The target is a plasmid stabilization protein, or possibly one domain of it. Its binding site combines a helical surface, where hydrophobic side chains lie among charged ones, with a strand near the N-terminus that offers backbone hydrogen bonds.

Target sequence: MYAIKTHPLVEEDLKNFDHSLIVLIFKKLTQLQHSPLLGQPLGNKNNLDLSGYYKTYVAKKQVRIVYKIIENELVIYVVTVGKREEMEVYKEAMKRV

The binder is a 63-residue miniprotein with two helices joined by a long loop.

Starting binder: GKKDKKKKKKAKKKIKKIIKKYFKKMAKKNKKKDDNGDKFLKFDEKQLKEFEKDMEKVKKEMN

Backbone model:
Amino acid sequence: MYAIKTHPLVEEDLKNFDHSLIVLIFKKLTQLQHSPLLGQPLGNKNNLDLSGYYKTYVAKKQVRIVYKIIENELVIYVVTVGKREEMEVYKEAMKRV
Amino acid sequence: GKKDKKKKKKAKKKIKKIIKKYFKKMAKKNKKKDDNGDKFLKFDEKQLKEFEKDMEKVKKEMN
Repeated sequence: MYAIKTHPLVEEDLKNFDHSLIVLIFKKLTQLQHSPLLGQPLGNKNNLDLSGYYKTYVAKKQVRIVYKIIENELVIYVVTVGKREEMEVYKEAMKRV
Repeated sequence: GKKDKKKKKKAKKKIKKIIKKYFKKMAKKNKKKDDNGDKFLKFDEKQLKEFEKDMEKVKKEMN
């Protein structure tokens, strides 16, 4: 089972969501601890290089979680949790890495 | 109206406190921190169930 490591701003990201979405986000993070590969790999697209990172969704793509799997430490590093604006979430993730 | 907005503002304050509470509970008390101040969390099912219960109480108070 993996541990979750979050960028310091992820706690602030969560405060922008409704309570029901926050619950679903926590459930997704718990799921990631047991199934790190449930997300989709990211790459270099639109001049944003997030190769080695993954994305997964919450609540019918209302929320996107960007994360990295650090297998040798059994850690999932969560970089960003954002609303569906895809490029804004990826731009924010690039600032944090 | 005014009553709905006040209820939502009060509920948001409670939600923020719950998030902070469970980030602290889920964070391991290690002296070692990442250079960037990253937080290490270990989610267990008991803490997740408690989190869900606290959030459900806030949802019911919004009625």

Binder helix 1 lies against target L14, K15 and F26, the loop follows target I4 to T6, and helix 2 covers target I22, V23 and K27. Each design mutates the parent, meaning the best binder so far. Every structure and binding effect described here is computed, not measured.

## Design 1

I19V in helix 1, with D38N and L41F in the loop, leaves predicted binding about the same. The shorter valine keeps target L14 and I22 but loses K15. Binder position 38 gives up its salt bridge to target K5, and position 41 its backbone hydrogen bond to target I4. New packing of binder K42 against target M1 and A3 may compensate. The parent stays.

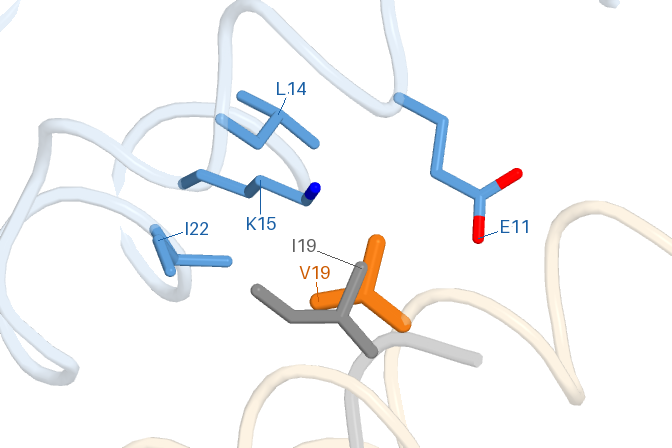
I19V beside target L14, K15 and I22, with the old side chain gray, the new one orange and target residues blue. Each close-up shows one of several predicted models, with close polar atoms joined by dashes; the text follows the consensus of the predictions, so the two can differ.

## Design 2

K39Y and F43I in the loop, with F51L in helix 2, give a predicted gain. Isoleucine trades target I4 for F26 while keeping L29 and Q33, so a branched aliphatic group may suit this largely hydrophobic patch. Yet binder position 39 loses its bonds to target T6 and E11, and position 51 loses target I22 and V23. The contacts do not settle which mutation helps, and all three enter the new parent.

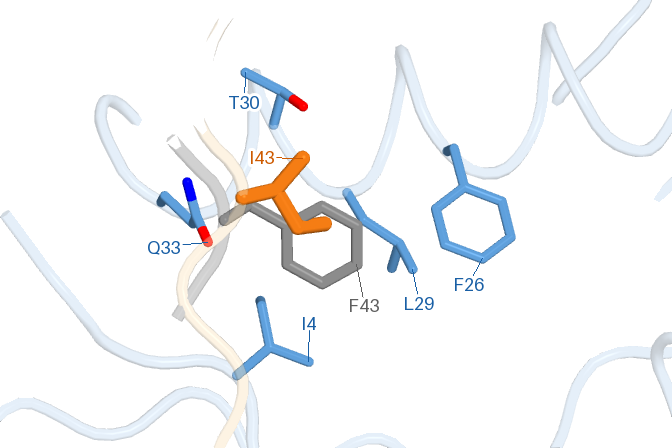
F43I among target I4, F26, L29 and Q33.

## Design 3

With I43S in the loop and E52F and K59L in helix 2, the binder ranks far worse. The model cannot place it reliably. In the parent, I43 covers target F26 and L29, E52 pairs with target K27, and K59 rests on target H19. Putting a small polar serine on a hydrophobic patch is one plausible cause.

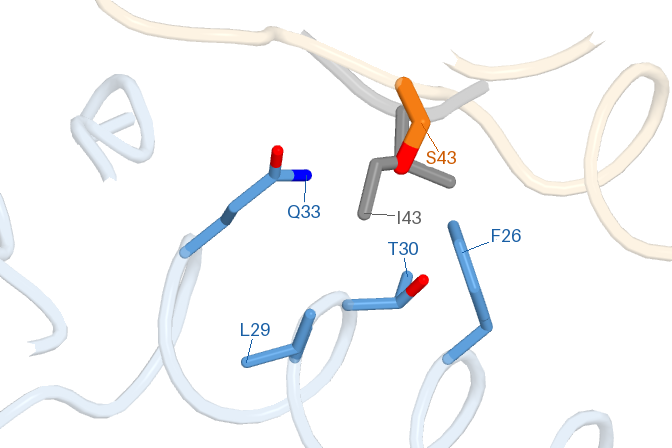
I43S laid onto the parent's pose, near target F26, L29 and Q33.

## Design 4

I19L, F40A and L48K bring a large predicted loss, with no dependable binding arrangement. The parent's I19 meets target L14, K15 and I22, its F40 meets target K5 and V75, and its L48 meets target F26 and K27. Lysine at 48 could be repelled by target K27, though altered packing at the other sites may matter as much.

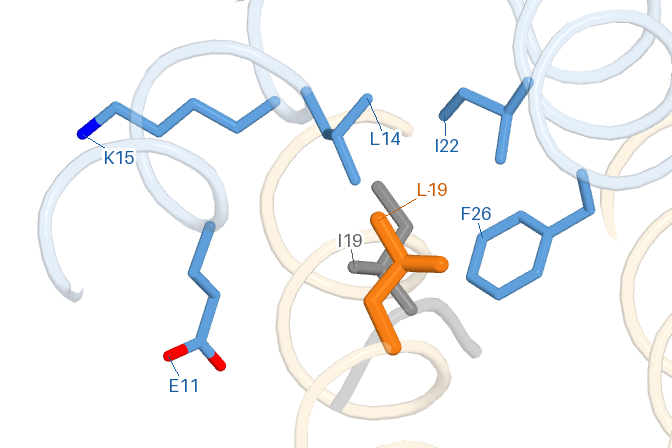
I19L with target L14, K15 and I22.

## Design 5

K16E, F23E and Y39W make the modelled interaction much weaker. Binder F23, in helix 1, normally spans target T6, E11, L14 and F26. Glutamate instead hydrogen-bonds to target H19 as the binder shifts, perhaps because a carboxylate is poorly suited to a greasy patch beside another acid. Binder E16 loses target K15, while W39 gains hydrogen bonds to target T6.

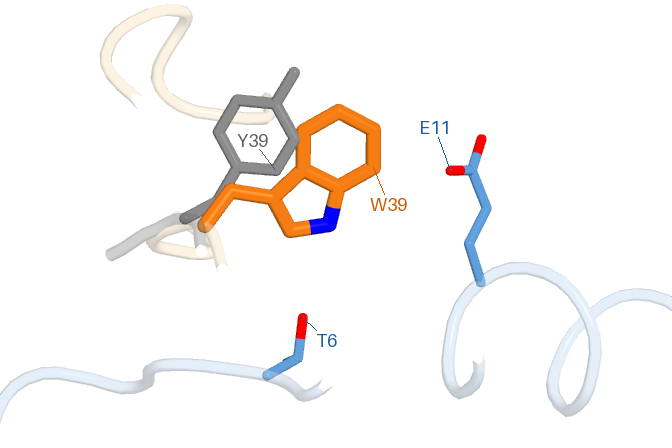
Y39W next to target T6 and E11.

## Design 6

F23M, E52A and M62V produce no clear change in rank, so the parent stays. Binder M23 retains only target E11, A52 loses the salt bridge to target K27, and V62 loses a glancing contact with target H19. That salt bridge appears dispensable here. The contacts do not explain why losing so much packing at 23 is tolerated.

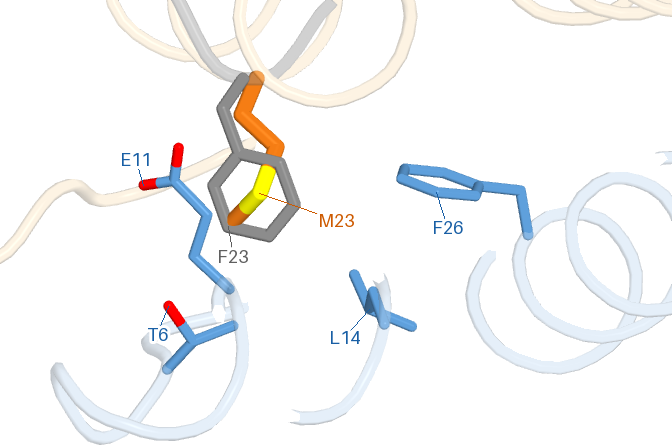
F23M with target T6, E11, L14 and F26.

## Design 7

A binder carrying I15L, F23G and E52M is less likely to bind, by the model. Positions 15 and 23 lose steady contact, and the binder shifts, taking its I19 away from target L14 and K15. Binder M52 still lies against target V23 and K27 but cannot form a salt bridge. Glycine removes the aromatic ring and may also loosen helix 1.

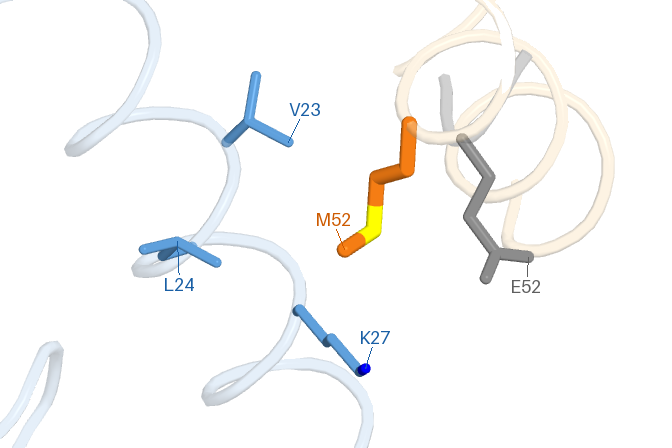
E52M near target V23 and K27, with the parent laid onto the new pose.

## Design 8

After F23L, D38N and I43L, predicted binding is much weaker. Binder L23 reaches only target E11, N38 touches target K5 and T6, and L43 keeps most of isoleucine's contacts. Lost aromatic packing may contribute, but methionine at 23 loses the same contacts in design 6 without a net penalty. Leucine's shape at either site could matter; the contacts alone do not account for the drop.

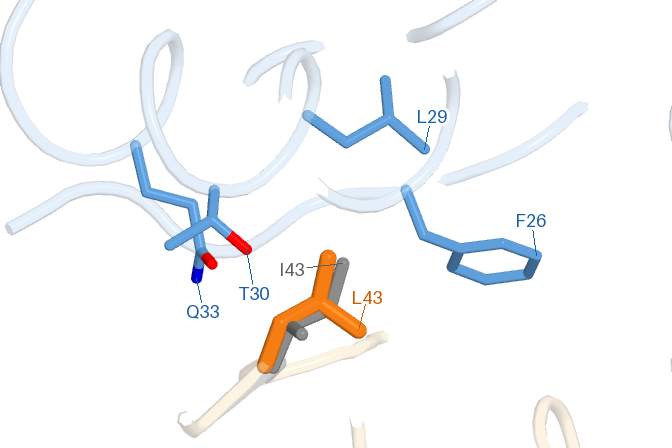
I43L beside target F26, L29 and Q33.

## Design 9

The combination of K20V, M26V and L41F ranks worse. In helix 1, V20 stays at the margin, while V26 no longer reaches target F26, presumably because valine is shorter than methionine. Binder F41 keeps its backbone bond and adds packing against target I4 and T6, but binder I43 loses packing on target Q33. Added contacts need not improve a design.

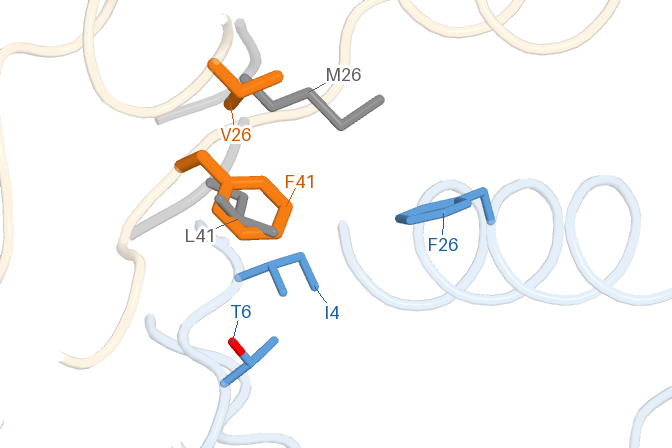
L41F and M26V with target I4, T6 and F26.

## Design 10

With K16E, A27S and F40V, the modelled interaction gets stronger. Binder position 16 still lies against target K15, and replacing a positive charge with a negative one plausibly relieves repulsion, although no salt bridge appears. In the loop, S27 makes no steady contact, and V40 keeps target K5 while releasing V75. All three mutations pass into the new parent.

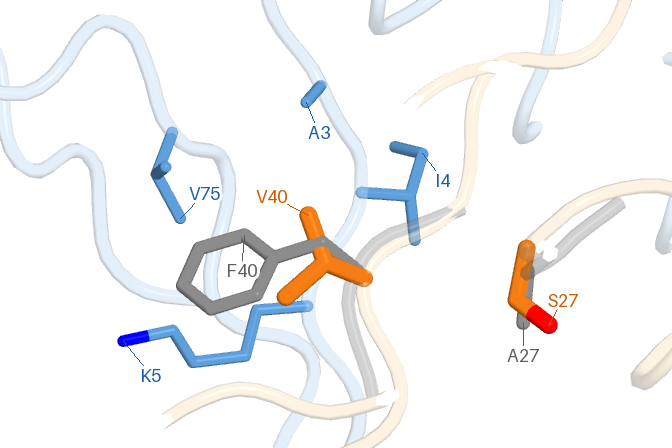
F40V and A27S, with target I4, K5 and V75.

## Design 11

D38S, D44T and M62L yield a predicted gain and are carried forward. Binder S38 stays against target K5 and adds a hydrogen bond to the backbone of target T6, suggesting that a small hydroxyl fits well beside the strand. Binder T44 remains off the interface and L62 only grazes target H19. Serine offers the clearest explanation, but is not tested alone.

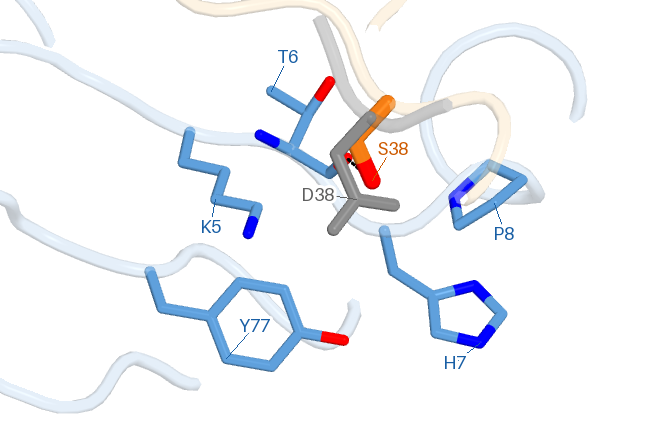
D38S beside target K5, T6 and P8.

## Design 12

K12L, I19F and M55H leave the binder far less likely to bind, by the model, and no reliable complex emerges. The parent's K12 is peripheral, but its I19 and M55 both meet target I22, one from each helix. Phenylalanine may crowd position 19, and the more polar histidine may fit poorly against target I22 and V23.

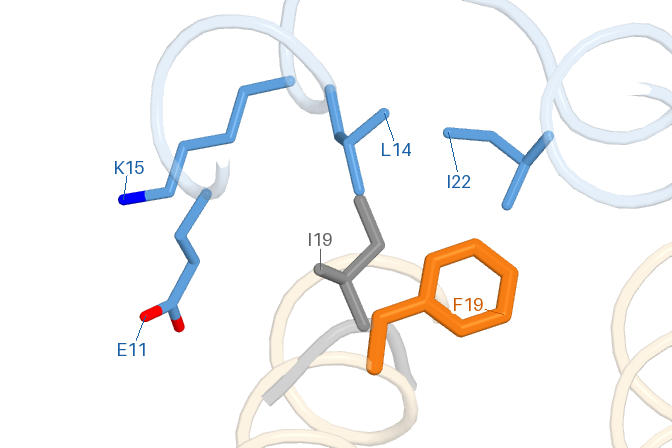
I19F laid onto the parent's pose, near target L14, K15 and I22.

## Design 13

F23R, M26L and S38N cause a large predicted loss, leaving the binder's placement uncertain. The parent's F23 and M26 both touch target F26, and its S38 bonds to target T6. Arginine would bring a charge into that hydrophobic contact, a likely cost, while the other mutations may disturb packing and hydrogen bonding.

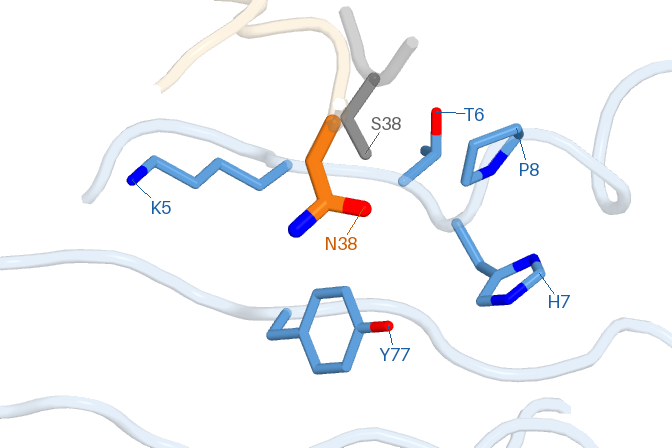
S38N with target K5, T6 and P8.

## Design 14

I15F, I19R and N36M together rank far worse. Binder F15 keeps target H19 but loses D18, and R19 puts a charged side chain against hydrophobic target L14 and I22. Binder F23 also loses target T6 and F26. Disturbing helix 1 seems to outweigh the new contacts between loop residue M36 and target Y77.

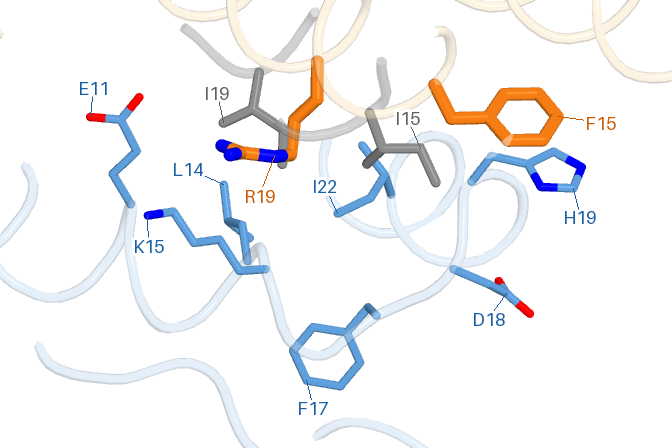
I19R and I15F among target L14, D18, H19 and I22.

## Design 15

G37W, L48S and M55Q weaken predicted binding sharply. Binder S48 loses target F26 and K27 and only brushes T30. Binder Q55 hydrogen-bonds to target K27 but leaves H19 and I22, while W37 settles against target K5. The polar replacements probably strip helix 2 of useful hydrophobic packing.

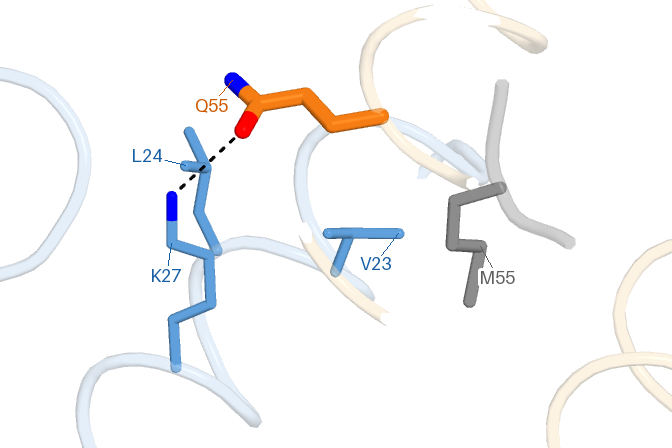
M55Q near target V23 and K27, with the parent laid onto the new pose.

## Design 16

With I43T, V58R and K59M, the modelled interaction gets far weaker, and there is no trustworthy structure to inspect. The parent's I43 meets target L29 and Q33, while its V58 and K59 lie by target H19. Threonine keeps isoleucine's branching but is smaller and polar, so it may share serine's difficulty in design 3. Both designs also replace binder K59, which clouds that reading.

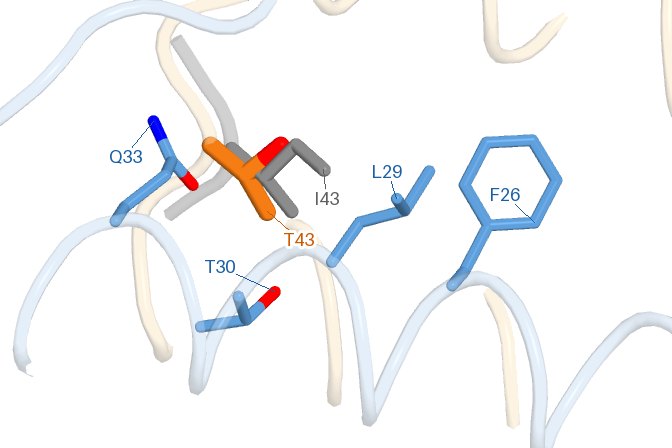
I43T with target F26, L29 and Q33.

## Design 17

D34Y, G37Y and M55F result in a large predicted loss. Binder Y34 gives up the salt bridge to target K5, Y37 meets target P8, and F55 keeps methionine's partners, target H19, I22 and V23. The lost charge pair, a loop deprived of flexible glycine, or a rigid ring at 55 could each contribute.

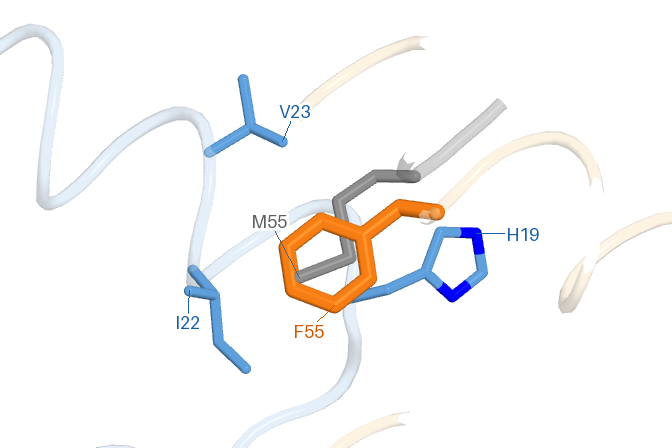
M55F against target H19, I22 and V23.

## What the predictions favor

Design 11 is the best overall and ranks far better than the start. It carries K16E, A27S, D38S, K39Y, F40V, F43I, D44T, F51L and M62L.

Final binder: GKKDKKKKKKAKKKIEKIIKKYFKKMSKKNKKKDDNGSYVLKITEKQLKELEKDMEKVKKELN

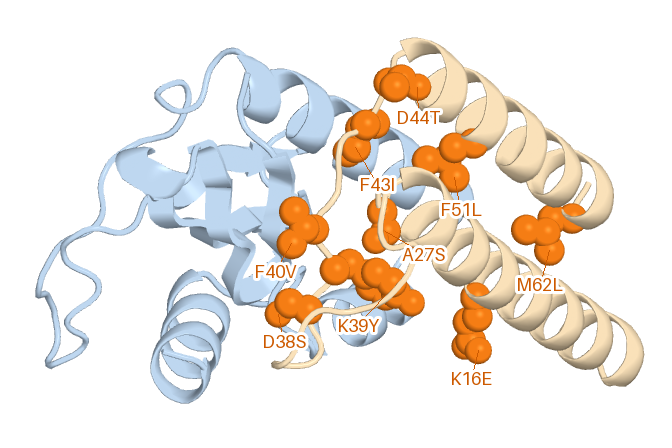
The final complex, with the target pale blue, the binder pale orange and side chains that differ from the start as orange spheres.

Because the mutations come in groups, preferences at single positions are inferences. The predictions favor closely fitted hydrophobic side chains on the target's helical surface: binder I19, F23 and M26 over target L14, I22 and F26, binder I43 by target L29, and binder L48, L51 and M55 across target I22, V23 and F26. Valine at 19 and methionine at 23 appear tolerable.

Around this core, they favor acidic residues at binder 16 and 34, facing target K15 and K5, and serine at binder 38. The backbones of binder Y39 and L41 pair with target T6 and I4. Designs rank worse when they include charged or polar residues at binder 19, 23, 43, 48 or 55, glycine at 23, or aromatic rings at 19 or 55. Even leucine at 19, 23 or 43 appears only in designs with much weaker predicted binding, so shape deserves as much care as hydrophobicity.